# Residue replacements in a nanobody against a Dyadobacter protein

The target is a plasmid stabilization system protein from Dyadobacter, or possibly one domain of it. All structures and outcomes here are computed, and none has experimental confirmation.

Target sequence: MILAPKAVETFDAIYDQIALRFGINVAKQFNRRVIHILHTISLTPFIFKATRQNSNVRKGLIHKNCSFFYEIVGDQIHVLFFWDNRQDPLEPESLG

Starting nanobody: EVQLLESGGGEVQPGGSLRLSCAASGFTISSSTMSWYRQAPGKQREWVSTIDSDGKTYYAESVKGRFTISRDNAKNTLYLQMSSLRAEDTAVYYCAKHESDLSGDYVDLKTYWGQGTLVTVKP

This is the structural model for those sequences.
Amino acid sequence: MILAPKAVETFDAIYDQIALRFGINVAKQFNRRVIHILHTISLTPFIFKATRQNSNVRKGLIHKNCSFFYEIVGDQIHVLFFWDNRQDPLEPESLG
Amino acid sequence: EVQLLESGGGEVQPGGSLRLSCAASGFTISSSTMSWYRQAPGKQREWVSTIDSDGKTYYAESVKGRFTISRDNAKNTLYLQMSSLRAEDTAVYYCAKHESDLSGDYVDLKTYWGQGTLVTVKP
């Protein structure tokens, strides 16, 4: 599994915003969920659907307010970037 | 209840052909992303092929050109046509249904697996 520089940058931005708004424990829970989901797609890469725009790119979901995009290149998964689906910050209840 | 039942495995000579079937129940196969995986003894389960709900197909490099995934929507059945079989294709083959749903605010990921069907390629 390979995380693009943009994926690291966008993950860090989302993580930092969660930590700022809701505290480090909520941010750590979010991180554990991301790790679990990335592990799952390493075993079952096609569990999320491809985008309509580009069938090589798949849109994964971490949380109702947090998506990520990845591609499958041979036997490798390339995580492209994370995306905040809303302008509002993630809330602790929505993080779980 | 989601159920997947693989069949069609057996012994075959190198260069031979087999067609695997996966009878599905509890859901509509044509609206799902379906995959074949295989596991050789002592190895991790590896991805073989996928067909999306849109009917687009994908193949692992090791099987591209030799295997064809397809489905029969009327029979609710997934197929894997294997040809030009090699010793390294010997494995238990699994049918899989992929599902992603929100459970509350976080996503819940689920893969349903069949029990598998053994393919043995012998000289």

Numbering is sequential along each chain, not by an antibody scheme, and "position" always refers to the binder.

The binder's CDR3 lies along target residues L61 to K64, held by backbone hydrogen bonds from its D105 and V107, while its L109 covers a mostly nonpolar patch. Binder T33, W47, T50, Y58 and H98 surround target F46. Binder D52, in CDR2, forms a salt bridge with target R58, and framework Y37 hydrogen-bonds to the backbone of target L43.

## 1. Positions 100 and 109

The mutant has S to G at position 100 and L to A at position 109. The serine touches target F48, and the leucine touches target I37, T40, I47 and F48. These replacements within the binding region are predicted to strongly disfavor binding. No reliable pose emerges. Lost nonpolar contact and a floppier loop could both contribute.

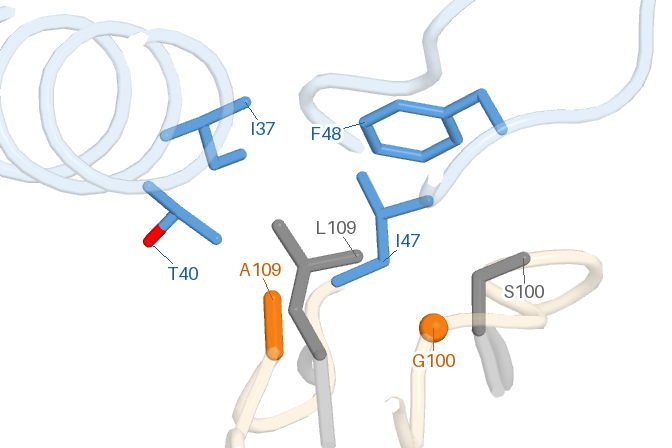
Binder positions 109 (L to A) and 100 (S to G), old side chains gray and new orange, with target I37, T40, I47 and F48 in blue. These views use one predicted model apiece and draw its polar contacts as dashes; some don't hold up in repeat predictions, and the text doesn't count them.

## 2. Positions 58 and 105

Y to I at position 58 accompanies D to E at position 105. The tyrosine contacts target F46 and hydrogen-bonds to target R58; the aspartate forms a salt bridge with target K64. Predicted consequence: greatly weakened binding. The binder's placement is uncertain. Glutamate keeps the charge, but its extra length may fit poorly.

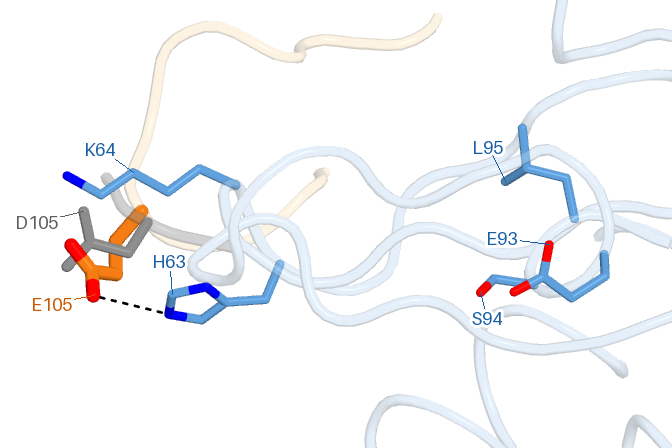
D to E at position 105, with target H63, K64 and S94.

## 3. Positions 58 and 109

Y to I at position 58, beside target F46, now joins L to W at position 109, over target I37 and I47. From what the model says, the pair likely diminishes binding severely. There is no trustworthy pose, though tryptophan may be too bulky for the leucine's site.

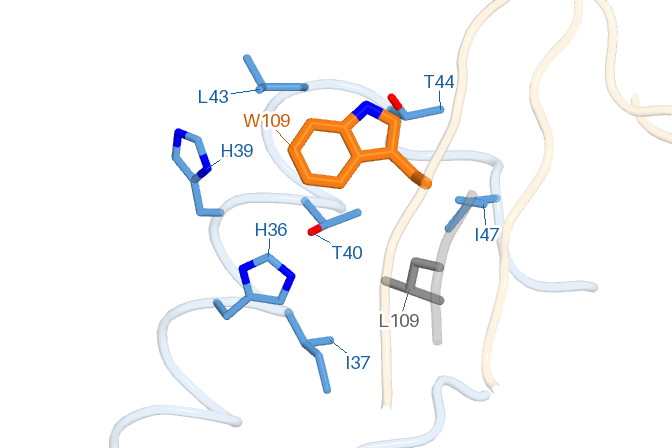
L to W at position 109, with target I37, T40 and I47.

## 4. Positions 58 and 106

Y to I at position 58 comes with Y to W at position 106, where tyrosine touches target R33, I62, H63 and L95. If you make these replacements, predicted binding stays roughly put. Isoleucine keeps target F46, and tryptophan reaches target Q29 and F30, but hydrogen bonds to target R58, L95 and L43 disappear. Gains may offset losses. Isoleucine's tolerance here casts suspicion on its partners in mutants 2 and 3.

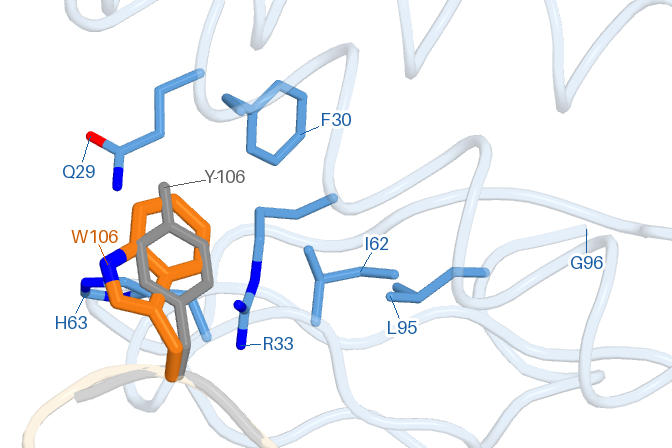
Y to W at position 106, with target Q29, F30, R33 and H63.

## 5. Positions 58 and 102

Two changes are made: Y to F at position 58, removing the hydroxyl near target R58, and L to I at position 102, which touches target L61 and K64. The computed outcome for binding is a decline. Both keep their nonpolar contacts with target F46, L61 and K64. Hydrogen bonds to target R58 and L43 give way to polar contacts with target K49 and R33, leaving no clear explanation.

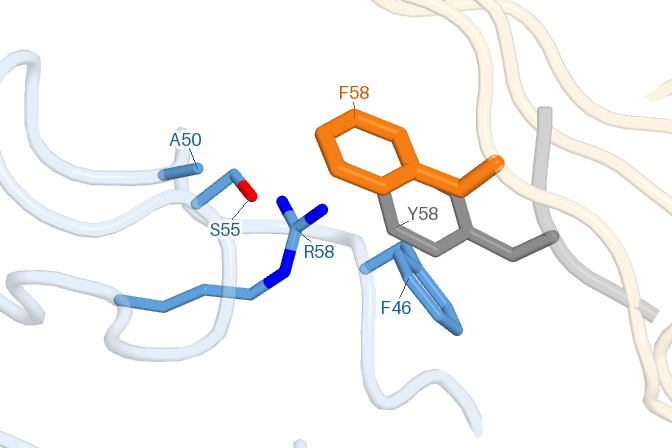
Y to F at position 58, with target F46 and R58.

## 6. Positions 52 and 109

D to E at position 52 lengthens the partner of target R58, and L to F at position 109 enlarges the residue over target I37 and I47. Per the model, this probably lowers affinity. The pose is unresolved; either larger side chain could strain the fit.

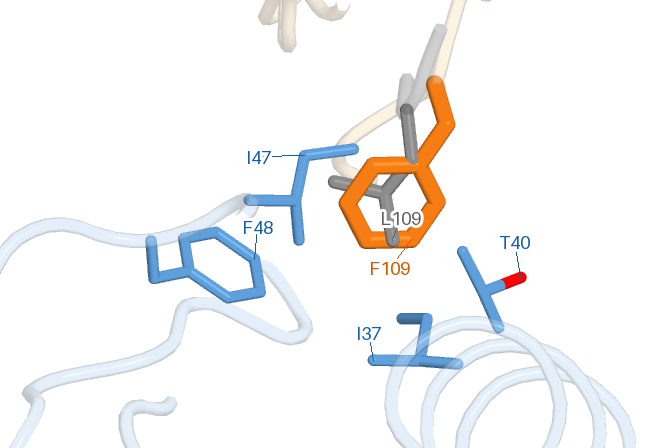
L to F at position 109, with target I37, T40, I47 and F48.

## 7. Positions 53 and 58

S to Y at position 53, which has no stable target contact, joins Y to F at position 58, beside target F46. These CDR2 replacements are predicted to favor binding, and the mutant becomes the running best.

The new tyrosine rests on target K49, and phenylalanine keeps target F46. Binder S100 gains a hydrogen bond to the backbone of target I47, while binder Y106 leaves target I62. A ring against lysine's long side chain plausibly helps, though neither replacement is tested alone.

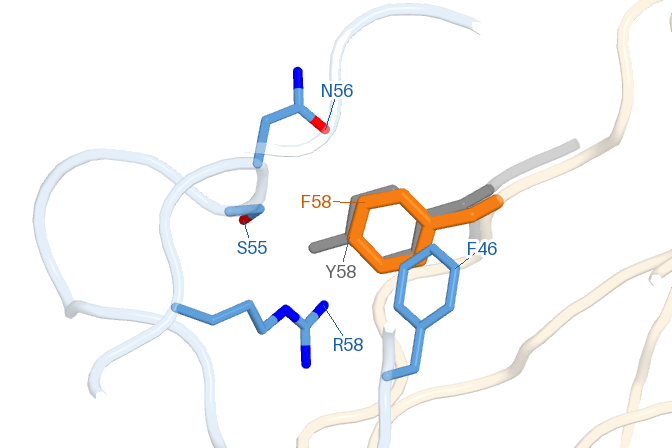
Y to F at position 58, with target F46, S55 and R58.

## 8. Positions 100 and 106

The replacements are S to N at position 100, which contacts target I47 and F48, and Y to W at position 106, now touching target R33 and H63. Predicted consequence: strengthened binding. Both carry forward.

Asparagine preserves the serine's contacts, including the hydrogen bond. Tryptophan adds target F30 and I62, suggesting that its broader ring better spans the gap between the target's helix and strand.

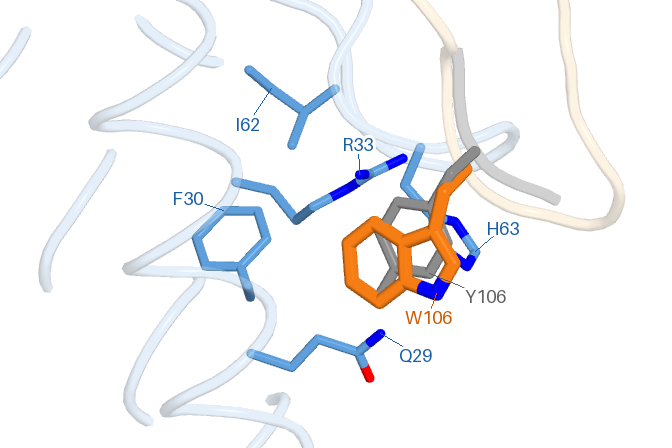
Y to W at position 106, with target F30, R33, I62 and H63.

## 9. Positions 105 and 106

D to G at position 105 removes a side chain touching target H63 and K64, and W to Y at position 106 shrinks the ring beside target F30. The model suggests little effect on binding, and the running best stands. Glycine loses the salt bridge but keeps the backbone hydrogen bond to target K64, while tyrosine retains tryptophan's partners. The backbone at position 105 may matter more than the charge.

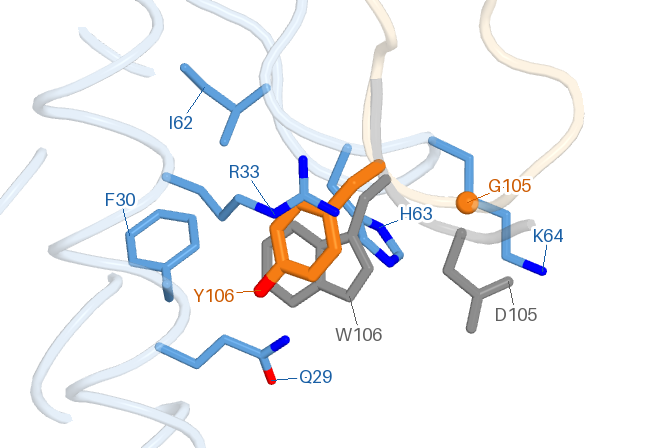
Positions 106 (W to Y) and 105 (D to G), with target F30, H63 and K64.

## 10. Positions 100, 107 and 109

This mutant combines N to R at position 100, V to Q at position 107 and L to M at position 109. The valine touches target I37, L61 and I62; the other two meet target I47 and F48. With these replacements, predicted binding goes down sharply. No dependable pose forms. Polar glutamine in a nonpolar site is one suspect, and bulky arginine another.

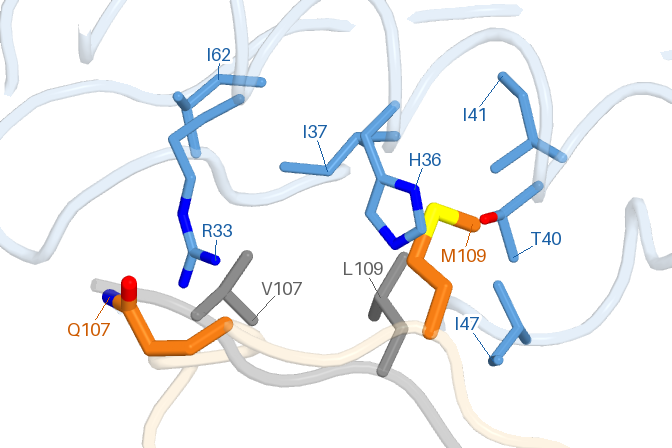
Positions 109 (L to M) and 107 (V to Q), laid onto the earlier design's pose, with target I37, T40, I47 and I62.

## 11. Positions 53 and 109

Y to R at position 53 alters the contact with target K49, and L to A at position 109 trims the residue covering target I37, T40, I47 and F48. The modelled outcome for binding is a steep decline. Of those four, alanine keeps only T40, although its backbone hydrogen-bonds to target H36. Arginine finds no lasting partner, and the salt bridge to target R58 breaks. Lost packing and repulsion from the lysine may both contribute.

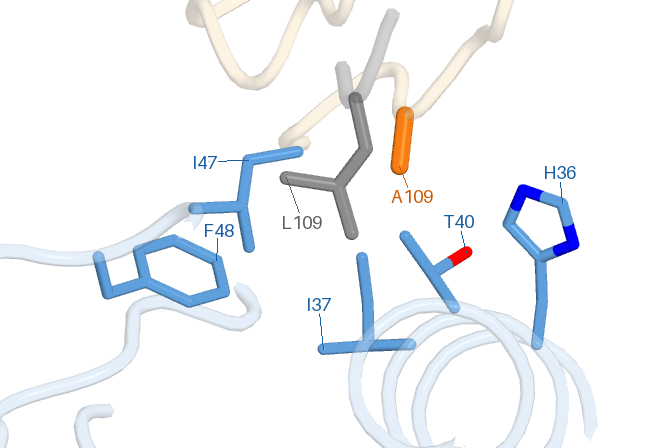
L to A at position 109, with target H36, I37, T40, I47 and F48.

## 12. Positions 105, 107 and 111

The replacements are D to E at position 105, V to L at position 107 and T to L at position 111. The first two sites pair with the backbone of target K64 and I62; the threonine grazes target T44 and I47. Per the model, affinity probably falls a long way. No pose is convincing. Longer side chains may disturb the backbone pairing.

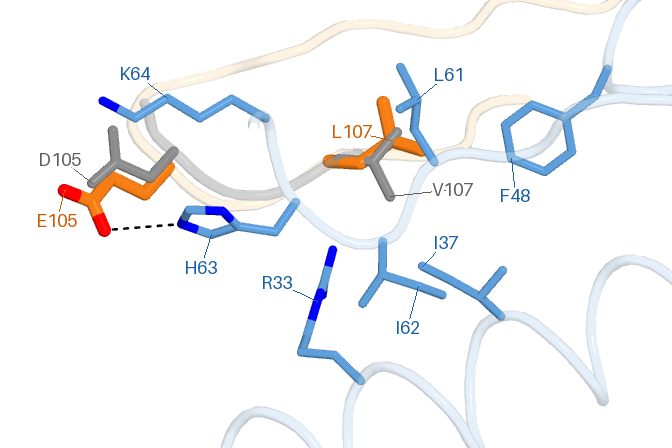
Positions 107 (V to L) and 105 (D to E), with target I37, I62 and K64.

## 13. Positions 50 and 111

T to L at position 50, against target F46, joins T to Y at position 111, at the edge of target T44 and I47. In the model, these replacements heavily disfavor binding. The binder cannot be placed reliably, so crowding at either site is only a guess.

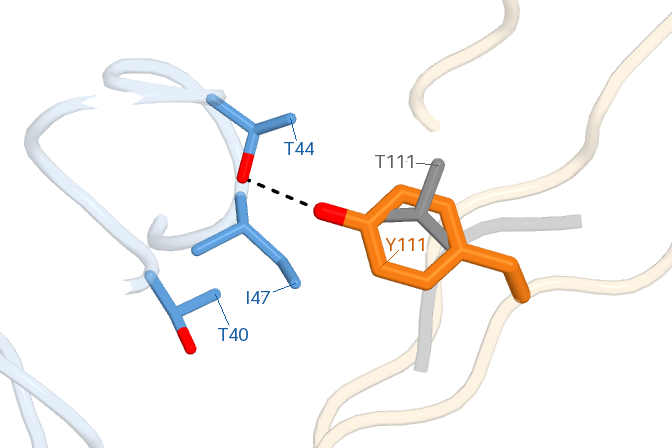
T to Y at position 111, with target T40, T44 and I47.

## 14. Positions 52 and 58

D to N at position 52 neutralizes the partner of target R58, and F to L at position 58 removes a ring beside target F46. Expected consequence: much weaker binding. The pose is uncertain. Since aliphatic isoleucine is tolerated at position 58 in mutant 4, the missing charge seems the likelier cause.

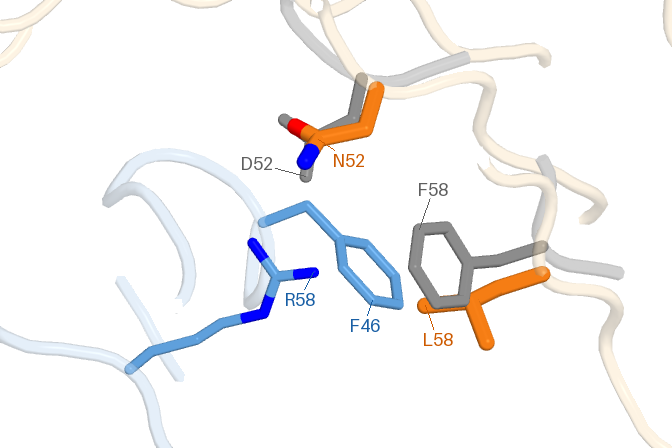
Positions 58 (F to L) and 52 (D to N), with target F46 and R58.

## 15. Positions 106 and 107

W to Y at position 106 comes with V to L at position 107; both old residues touch target I62. From what the model says, this likely diminishes binding greatly. No credible pose results. Tyrosine is tolerated in mutant 9, which points toward leucine fitting poorly in the compact valine's place.

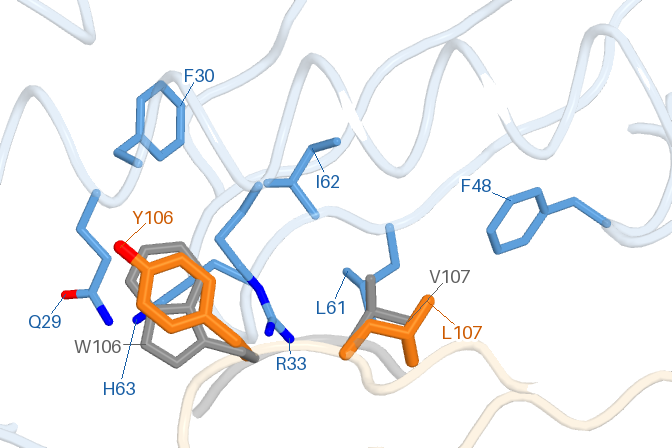
Positions 106 (W to Y) and 107 (V to L), with target F30, L61 and I62.

## 16. Positions 29, 98 and 109

This mutant has I to V at position 29, H to L at position 98 and L to M at position 109. The CDR1 isoleucine has no persistent target contact, the histidine touches target T44 and I47, and the leucine covers target I37, T40, I47 and F48. If you make all three, predicted binding goes up, giving a new running best.

Binder L98 adds target F46, binder M109 keeps all four partners, and the valine stays out of contact. Leucine may suit this nonpolar surface better than histidine, and flexible methionine may settle closely, but their contributions cannot be separated.

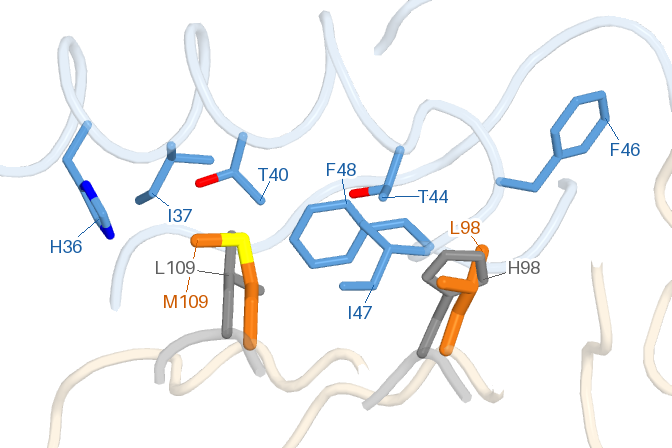
Positions 109 (L to M) and 98 (H to L), with target I37, T44, F46 and I47.

## 17. Positions 53 and 58

Two rings are exchanged: Y to Q at position 53, on target K49, and F to M at position 58, on target F46. The predicted outcome for binding is a decline. Methionine keeps its partner, but glutamine only brushes the lysine, and the salt bridge to target R58 is lost. The rings may help hold CDR2 in place.

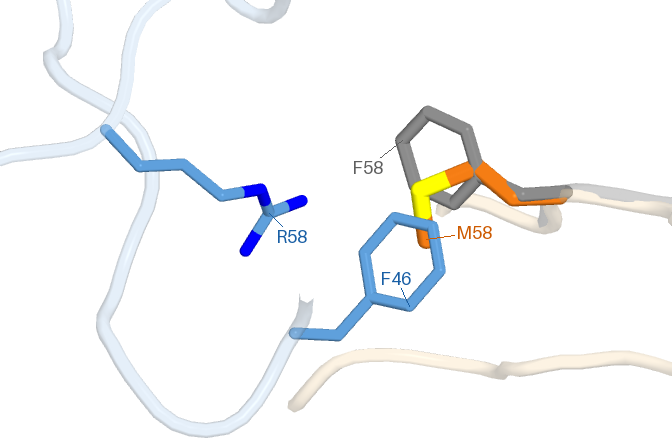
F to M at position 58, with target F46 and R58.

## 18. Positions 53 and 107

Y to S at position 53, on target K49, accompanies V to P at position 107, on target I37, F48, L61 and I62. Per the model, this probably lowers affinity substantially.

Proline has no amide hydrogen, which likely explains the lost backbone bond to target I62. It gains a bond to target R33 but leaves target I37 and F48. Serine scarcely reaches the lysine, and the salt bridge to target R58 and packing against target F30 also go.

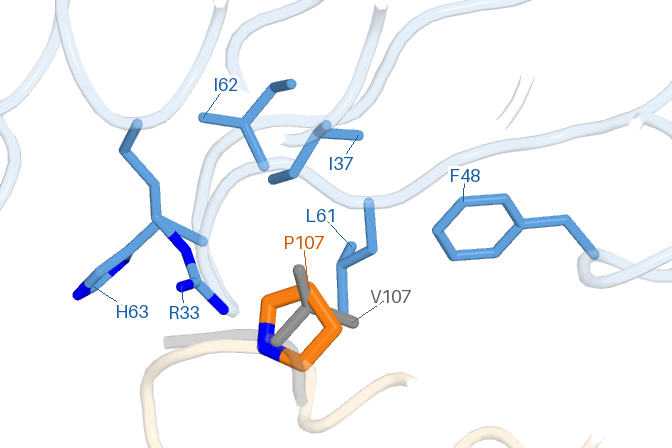
V to P at position 107, with target R33, I37, L61 and I62.

## The final design and what the target wants

Mutant 16 is the overall best, predicted to bind far better than the start. It carries the new binder residues V29, Y53, F58, L98, N100, W106 and M109.

Final sequence: EVQLLESGGGEVQPGGSLRLSCAASGFTVSSSTMSWYRQAPGKQREWVSTIDYDGKTFYAESVKGRFTISRDNAKNTLYLQMSSLRAEDTAVYYCAKLENDLSGDWVDMKTYWGQGTLVTVKP

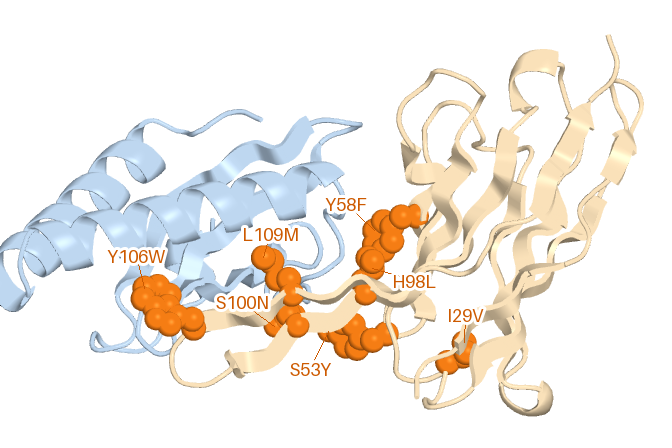
The final complex, target pale blue and binder pale orange, with side chains that differ from the start as orange spheres.

The predictions favor a CDR3 whose backbone pairs with target I62 and K64, with compact valine at position 107 and methionine or leucine at position 109 covering target I37, T40, I47 and F48. They also favor an aromatic ring at position 106 and a small hydrogen-bonding residue at position 100. Around target F46, the preferred arrangement is binder W47, T50, F58 and L98, flanked by aspartate at position 52 for target R58 and tyrosine at position 53 for target K49.

The computed results argue against alanine or aromatic rings at position 109, leucine, glutamine or proline at position 107, glutamate at position 105, replacing the aspartate at position 52, and enlarging positions 50 and 111. Each preference is inferred from mutants carrying several replacements at once.